Researcher: The target is a DUF6415 family natural product biosynthesis protein from Actinomycetes, possibly just one domain of it.

Target sequence: MRASTRLVLAEEEPEKLFEGAELEKLQETFREHLEALIPAVRDRAYVLPQRSADRTRALAGVAEAKNRLRLGNGDTDRVRGAVAVRLAWSVKNLCGHYERLAPR

Starting minibinder: NEEEEEEEEVERLLLFAEAALMALASKTGGNPEFRKKVEKYFKYIQRVDDGGSSDFTLKDAKKFLRSIAKLYREFDKESQ

Computed backbone of the complex, before any changes:
């Protein structure tokens, strides 16, 4: 089974439970969170030694989040839901890094 | 197969529900009633994730997401 088909499976419930305008508001909220989290996580990661695995993983998450910020919003509610999920995943990931890297 | 596809959809719906909760958390400000509900739902997600092999079904995920959508719309009404 191909990954592209599974990317649209999430839309079946989000579009039934959320209107298209609500889906776009969610996307915008997540984009705003990512824009704030990217520098916040990056700054904490840079405090760690260059050999730190935590630093490497956090910076990889930052790079992924930057790539996902380039996603379009989508033409259908199905695609809008899928984009929202991808943005949300990056938000969750960066929040995890931010907390993991918190000063003791 | 259809069972694997259902499990993937459950994960996707839970991720979406968590995303909606994160959006609500950022917008509730100092309203303690909404913050308490949001916090309760976050704890529920943690228990589901910790369960790993729980009986959390597609029906459960849809019911949970429906609850989040209700809360999201309730917040929108009070914000206007």
């Amino acid at each position: 089974m191909r990954a592209s088909t599974r990317l649209v499976l999430a839309e079946e419930e989000p579009e039934k439970l959320f209107e298209g305008a609500e889906l776009e508001k969610l996307q915008e909220t997540f984009r705003e969170h990512l824009e704030a989290l990217i520098p916040a996580v990056r700054d904490r990661a840079y405090v760690l030694p260059q050999r730190s695995a935590d630093r490497t993983r956090a910076l990889a998450g930052v790079a992924e989040a930057k790539n996902r910020l380039r996603l379009g919003n989508g033409d259908t509610d199905r695609v809008r839901g899928a984009v929202a999920v991808r943005l949300a995943w990056s938000v969750k990931n960066l929040c995890g890094h931010y907390e993991r890297l918190a000063p003791r | 197969n259809e069972e694997e596809e259902e499990e993937e959809e459950v994960e996707r719906l839970l991720l979406f529900a968590e995303a909606a909760l994160m959006a609500l958390a950022s917008k509730t400000g100092g309203n303690p009633e909404f913050r308490k509900k949001v916090e309760k739902y976050f704890k529920y997600i943690q228990r589901v994730d910790d369960g790993g092999s729980s009986d959390f079904t597609l029906k459960d995920a849809k019911k949970f997401l429906r609850s989040i959508a209700k809360l999201y719309r309730e917040f929108d009404k009070e914000s206007q």

Modeller: All structures and binding effects here are computed predictions, not laboratory measurements.

Researcher: The binder's Leu58, in helix 3, has no steady contact with the target. What's Leu58Lys likely to do to binding?

Modeller: Likely diminish it, so the starting design remains the reference. The variant can't be placed reliably on the target, and the contacts don't explain why.

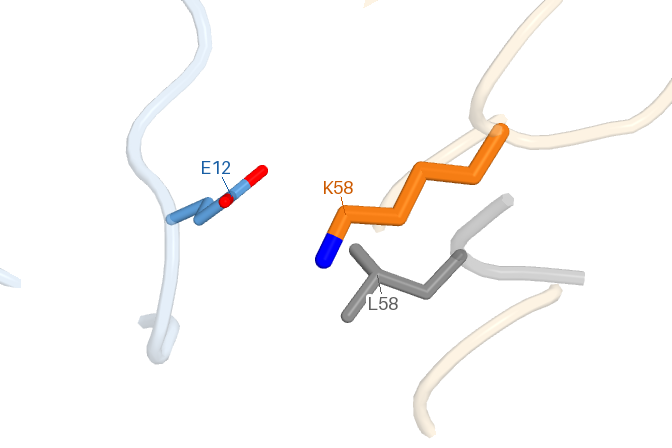
Leu58Lys near target Glu12, with the old side chain gray, the new one orange and the target blue. Throughout, dashed lines are the polar contacts of just the one model drawn; the description keeps to bonds found in a majority of the models.

Researcher: Binder Ala19, in helix 1, touches target Phe30, while Ala69, in helix 3, meets target Leu17 and Phe18. Would Ala19Trp/Ala69Tyr strengthen the grip?

Modeller: No, the predicted grip weakens, and no dependable binding arrangement emerges. One or both rings may be too bulky for spaces that fit alanine.

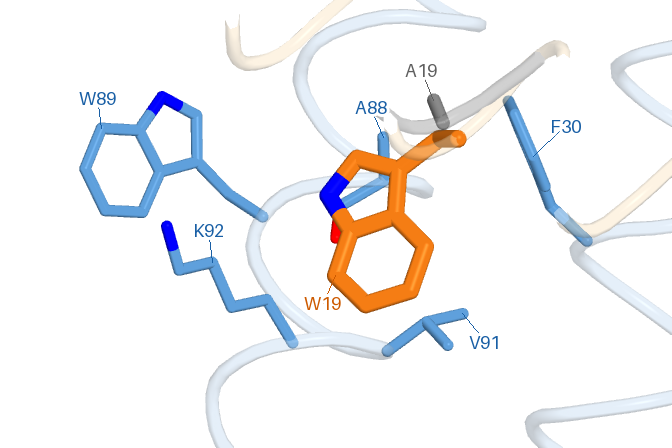
Ala19Trp with target Phe30, Ala88 and Val91.

Researcher: In helix 1, Ala20 touches target Phe18, and Ala23 grazes target Leu26, Thr29 and Phe30. Is Ala20Ile/Ala23Ser worth pursuing?

Modeller: Yes, it's predicted to bind far better and becomes the reference. The binder shifts, with Ile20 against target Phe18, Leu26 and Phe30, and Ser23 touching Phe30 and hydrogen-bonding to His33. Fuller hydrophobic packing and a new polar partner could both help, but their shares can't be separated.

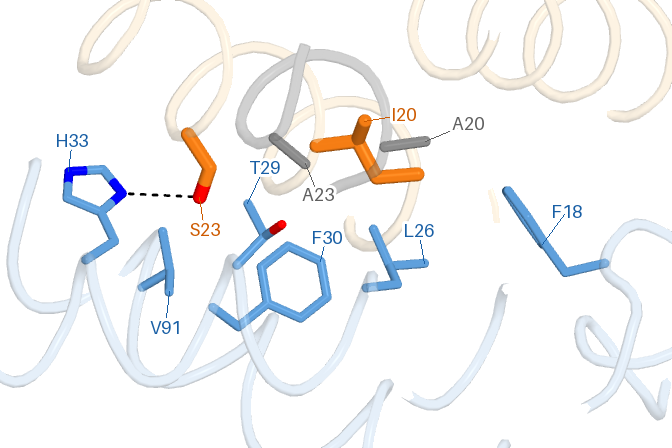
Ala20Ile/Ala23Ser with target Phe18, Leu26, Phe30 and His33.

Researcher: Binder Glu9, in helix 1, brushes target Glu12. Arg73, in helix 3, makes a salt bridge with target Glu22 and a hydrogen bond to Leu17's backbone. What's Glu9Gln/Arg73Glu likely to do?

Modeller: Likely diminish binding sharply. The binder moves, Gln9 finds no steady partner, and Glu73 sits near target Glu22. Trading attraction for repulsion is a plausible cause, though the substitutions come together.

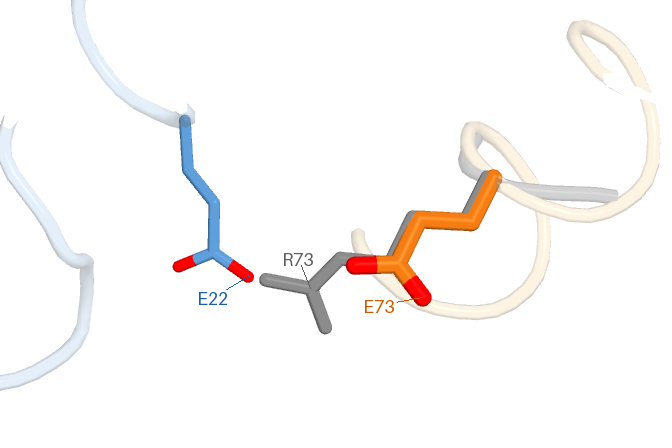
Arg73Glu near target Glu22, with the old binder laid onto the new pose.

Researcher: Would Leu58Asp/Arg73Thr tighten the hold? It replaces the non-contacting leucine and that same bridging arginine.

Modeller: No, the modelled hold is much weaker, with no trustworthy placement. Threonine lacks arginine's reach and charge, but Asp58 could also be responsible.

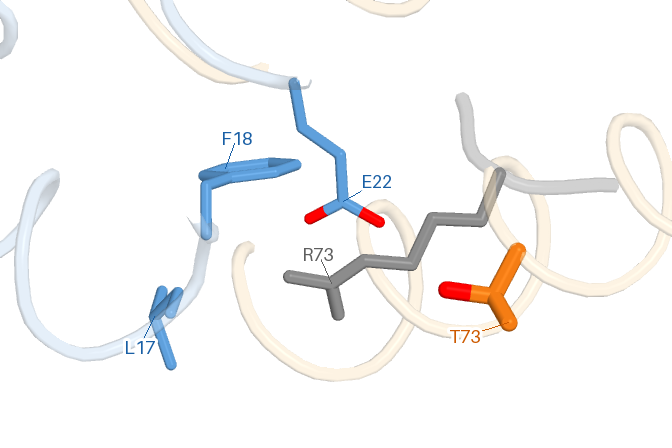
Arg73Thr with target Leu17, Phe18 and Glu22.

Researcher: Ala61, in helix 3, has no consistent target contact. Is Ala61Arg worth pursuing?

Modeller: No, it's predicted to bind far worse. Arg61 finds no partner either, while binder Leu15 trades target Ala88 for Lys92 and Ala19 loses target Val91. The long side chain might disturb the binder's own packing, but the contacts don't establish that.

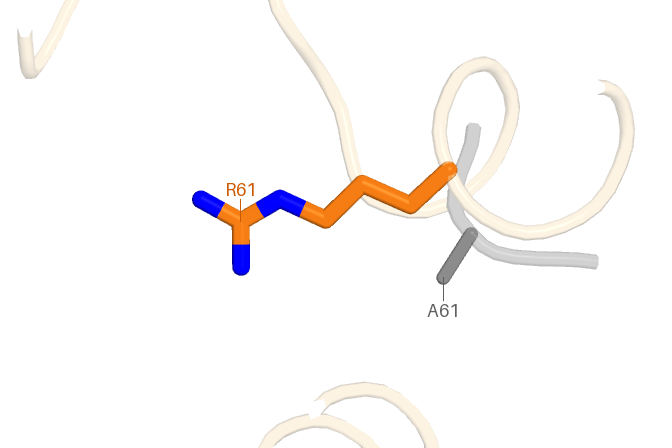
Ala61Arg, with the old binder laid onto the new pose and no target residue close enough to draw.

Researcher: In the reference, neither Leu13, in helix 1, nor Leu58 steadily touches the target. What's Leu13His/Leu58Tyr likely to do to binding?

Modeller: Likely nothing, so the reference stays. His13 touches target Pro14 and hydrogen-bonds to Glu12's backbone, and Tyr58 reaches target Leu9. Added contacts need not add up to a better interface.

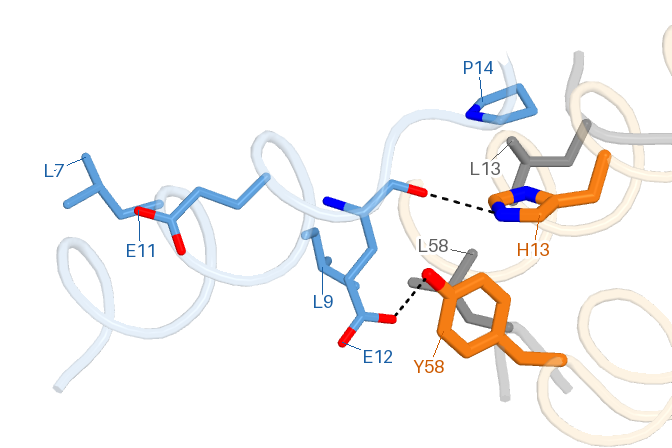
Leu13His/Leu58Tyr with target Leu9, Glu12 and Pro14.

Researcher: Binder Ala69 rests against target Phe18. Would Ala69Lys strengthen the grip?

Modeller: No, it's expected to weaken it. Lys69 forms a salt bridge with target Glu22 and a hydrogen bond to Leu17's backbone, but binder Arg73 loses its own bond to that backbone. The lysine may be competing for partners already taken.

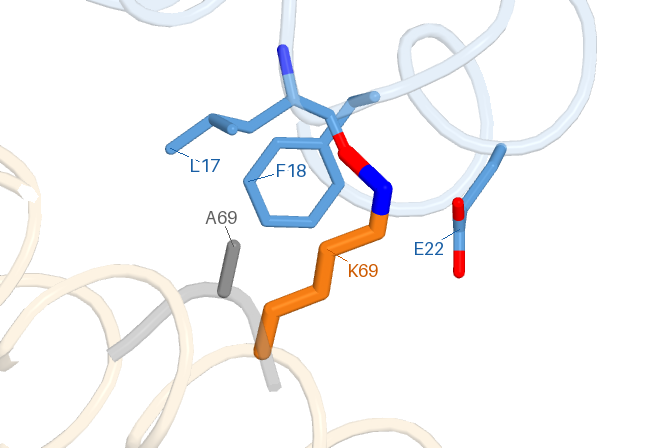
Ala69Lys with target Leu17, Phe18 and Glu22.

Researcher: Glu9 skims target Glu12, and Ala19 now nestles among target Phe30, Ala88 and Val91. Is Glu9Leu/Ala19Met worth pursuing?

Modeller: No, predicted binding is much worse. Leu9 has no steady contact. Met19 additionally reaches target Lys92, but binder Phe16 loses target Leu26 and Ala88. Crowding at 19 would fit the tryptophan result too, though neither substitution is seen alone.

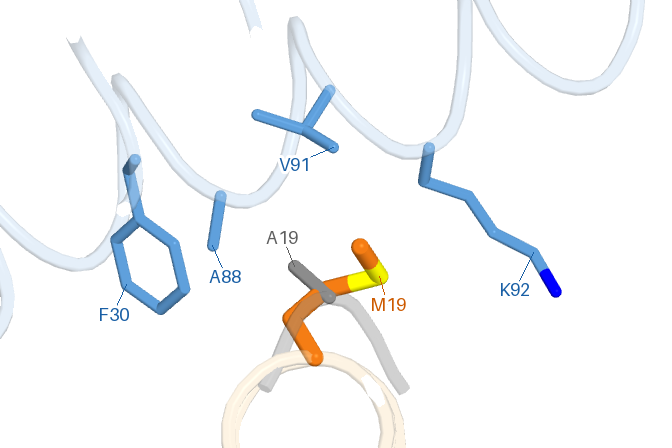
Ala19Met with target Phe30, Ala88, Val91 and Lys92.

Researcher: Met22, in helix 1, lies against target Lys92 and Cys95. What's Met22Arg likely to do to binding?

Modeller: Likely little, and it isn't kept. Arg22 retains target Cys95 and gains a salt bridge to Glu99 but leaves Lys92, perhaps an even trade.

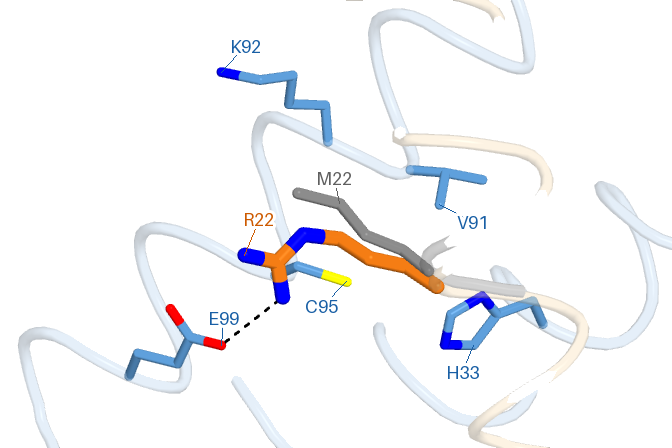
Met22Arg with target Lys92, Cys95 and Glu99.

Researcher: Leu15, in helix 1, touches target Ala88 and Trp89. Tyr72, in helix 3, lies against target Leu26 and Thr29, hydrogen-bonding to Thr29 and Lys25's backbone. Would Leu15Met/Tyr72Leu strengthen the grip?

Modeller: No, the computed grip weakens. Met15 adds target Lys92, while Leu72 touches target Phe18 and Leu26 but cannot make tyrosine's hydrogen bonds. Their loss may be the cost, though this pair alone can't tell us.

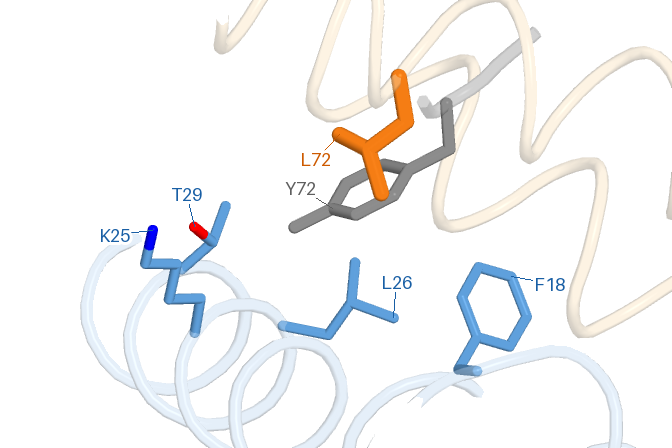
Tyr72Leu with target Phe18, Lys25, Leu26 and Thr29.

Researcher: Is Glu9Asp/Arg73His worth pursuing? Glu9 still brushes target Glu12, and Arg73 still holds target Glu22 and Leu17's backbone.

Modeller: No, it's predicted to bind far worse, without a reliable bound position. Histidine is shorter and mostly uncharged. Every Arg73 replacement so far fares badly, although each has a companion substitution.

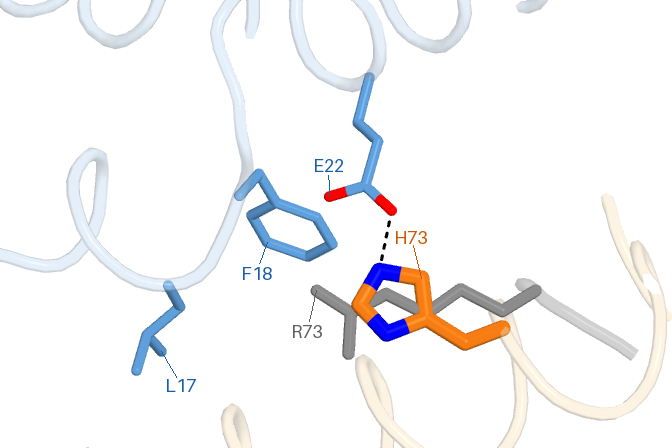
Arg73His with target Leu17, Phe18 and Glu22.

Researcher: What's Leu15Met likely to do alone, where leucine touches target Ala88 and Trp89?

Modeller: Likely enhance binding, and it becomes the reference. Met15 keeps both contacts and extends to target Lys92, perhaps because its flexible chain follows that surface better. This points to Tyr72Leu as the liability in the earlier pair.

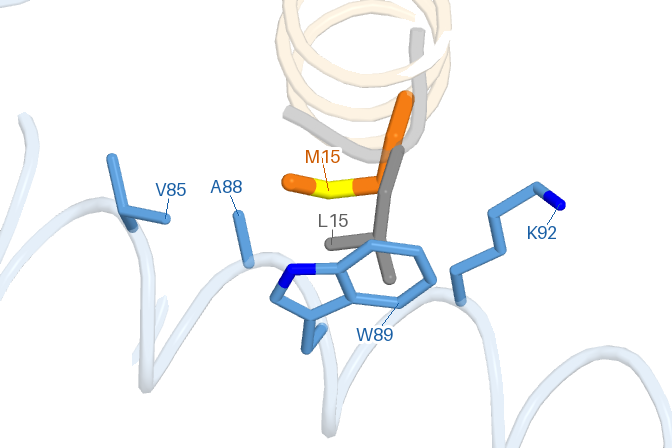
Leu15Met with target Ala88, Trp89 and Lys92.

Researcher: Glu9 grazes target Glu12 and Glu13, and Met15 spans target Ala88, Trp89 and Lys92. Would Glu9Arg/Met15Gln tighten the hold?

Modeller: No, the predicted hold is far weaker. Arg9 forms a salt bridge with target Glu12, but Gln15 loses target Ala88, and binder Phe16 and Ala19 lose target Leu26 and Val91, respectively. A polar amide may suit this hydrophobic patch poorly, though its effect isn't isolated.

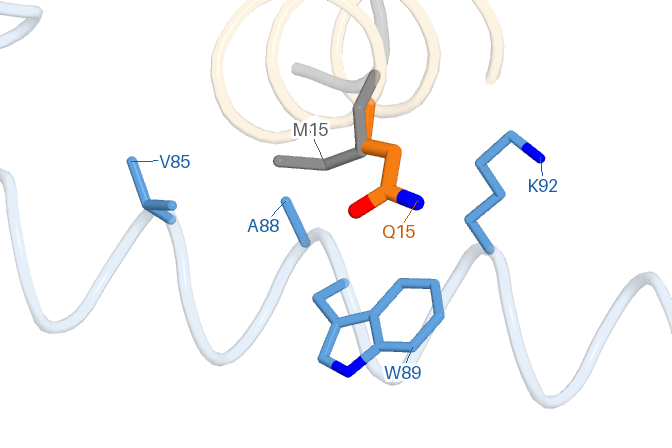
Met15Gln with target Ala88, Trp89 and Lys92.

Researcher: Glu9 remains beside those target glutamates, and Asp76, in helix 3, has a salt bridge with target Lys25. Is Glu9Lys/Asp76Ile worth pursuing?

Modeller: Yes, it's predicted to bind better and becomes the reference. Lys9 forms a salt bridge with target Glu12, Ile76 leans against target Lys25, and binder Leu58 now reaches target Glu12. Complementary charge or added nonpolar contact could explain the gain.

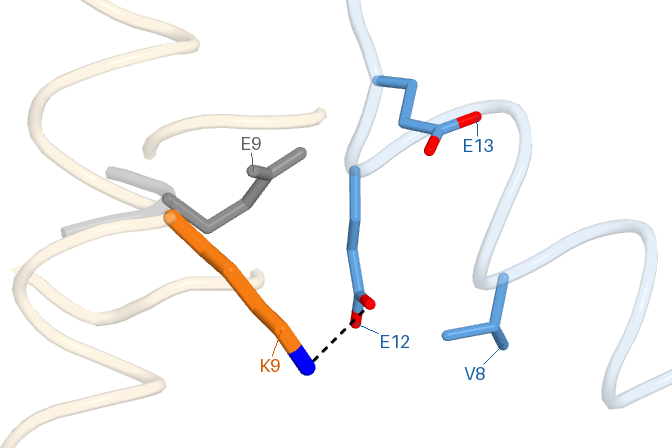
Glu9Lys with target Val8, Glu12 and Glu13.

Researcher: Met22 still touches target Lys92 and Cys95, and Ala61 has no steady partner. What's Met22Arg/Ala61Arg likely to do to binding?

Modeller: Likely diminish it. Arg22 pairs with target Glu99, Arg61 stays without a partner, and binder Glu18 loses its salt bridge to target Lys92. The earlier single substitutions make Arg61 the likelier cause.

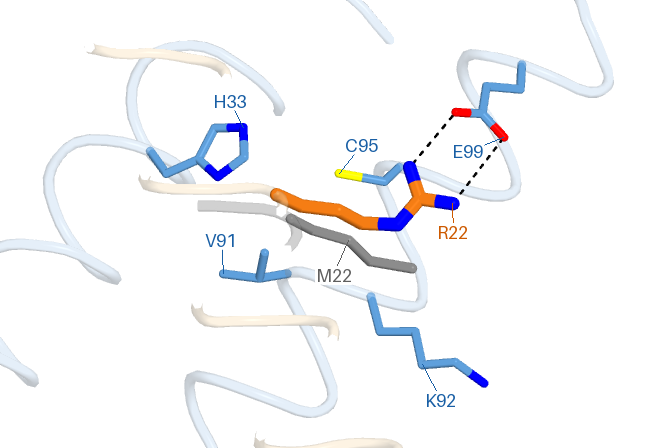
Met22Arg with target Lys92, Cys95 and Glu99.

Researcher: In helix 1, Glu18 has that bridge to target Lys92, and Ile20 contacts target Phe18, Leu26 and Phe30. Would Glu18Arg/Ile20Leu strengthen the grip?

Modeller: No, predicted binding stays roughly where it was, and the reference stands. Arg18 only skims target Lys92, while Leu20 keeps target Leu26 and Phe30 but loses Phe18. The bridge seems dispensable here, unless the substitutions offset each other.

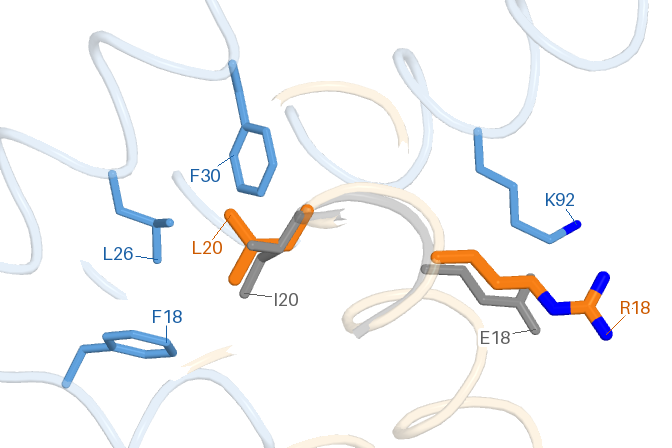
Glu18Arg/Ile20Leu with target Phe18, Leu26, Phe30 and Lys92.

Researcher: Is Met22Arg alone worth pursuing on this reference, where methionine meets target Lys92 and Cys95?

Modeller: Not for binding, which is predicted to be about unchanged. Arg22 again bridges to target Glu99 while binder Glu18 loses its bridge to target Lys92, so gain and loss may cancel. That further implicates Arg61 in the paired round.

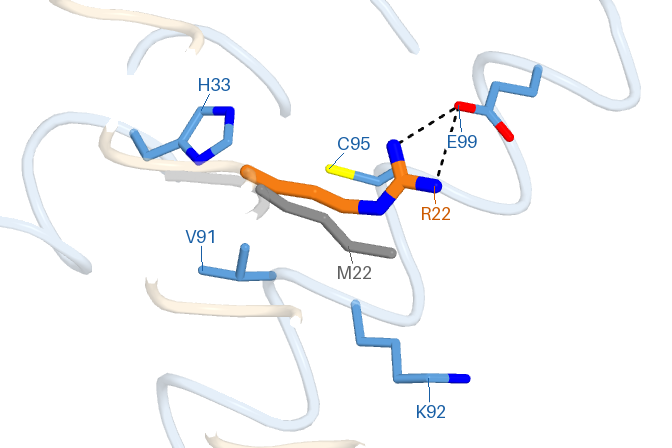
Met22Arg with target Lys92, Cys95 and Glu99.

Researcher: Which design comes out best?

Modeller: The one carrying Glu9Lys/Leu15Met/Ala20Ile/Ala23Ser/Asp76Ile, with a confidently modelled interface and far better predicted binding than the start.

Final sequence: NEEEEEEEKVERLLMFAEAILMSLASKTGGNPEFRKKVEKYFKYIQRVDDGGSSDFTLKDAKKFLRSIAKLYREFIKESQ

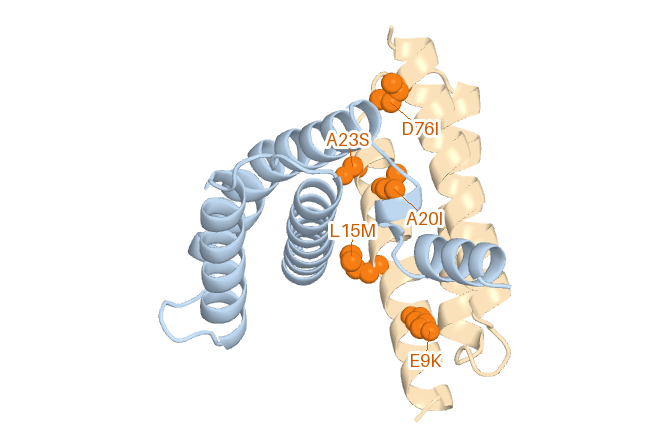
The final complex, with the target pale blue, the binder pale orange and side chains that differ from the start as orange spheres.

Researcher: What does this target want from a binder?

Modeller: The predictions favor a hydrophobic face on binder helix 1. Phe16, never varied, and Ile20 cover target Phe18, Leu26 and Phe30, with leucine apparently tolerated at 20. Met15 lies along target Ala88, Trp89 and Lys92, and a small Ala19 fits between them and Phe30.

Around that face, they favor well-placed polar groups: binder Ser23 for target His33, Tyr72 for target Thr29 and the nearby backbone, and Arg73 for target Glu22 and Leu17's backbone. Lys9 beside target Glu12 and Ile76 against target Lys25 are supported only as a pair, as are Ile20 and Ser23. Position 22 accepts methionine or arginine.

They disfavor arginine at 61, lysine at 69 and, on the starting design, lysine at 58. Paired substitutions also caution against bulk at 19, glutamine at 15, and replacing Tyr72 or Arg73. A new salt bridge is no guarantee of better predicted binding, especially when it displaces an existing interaction.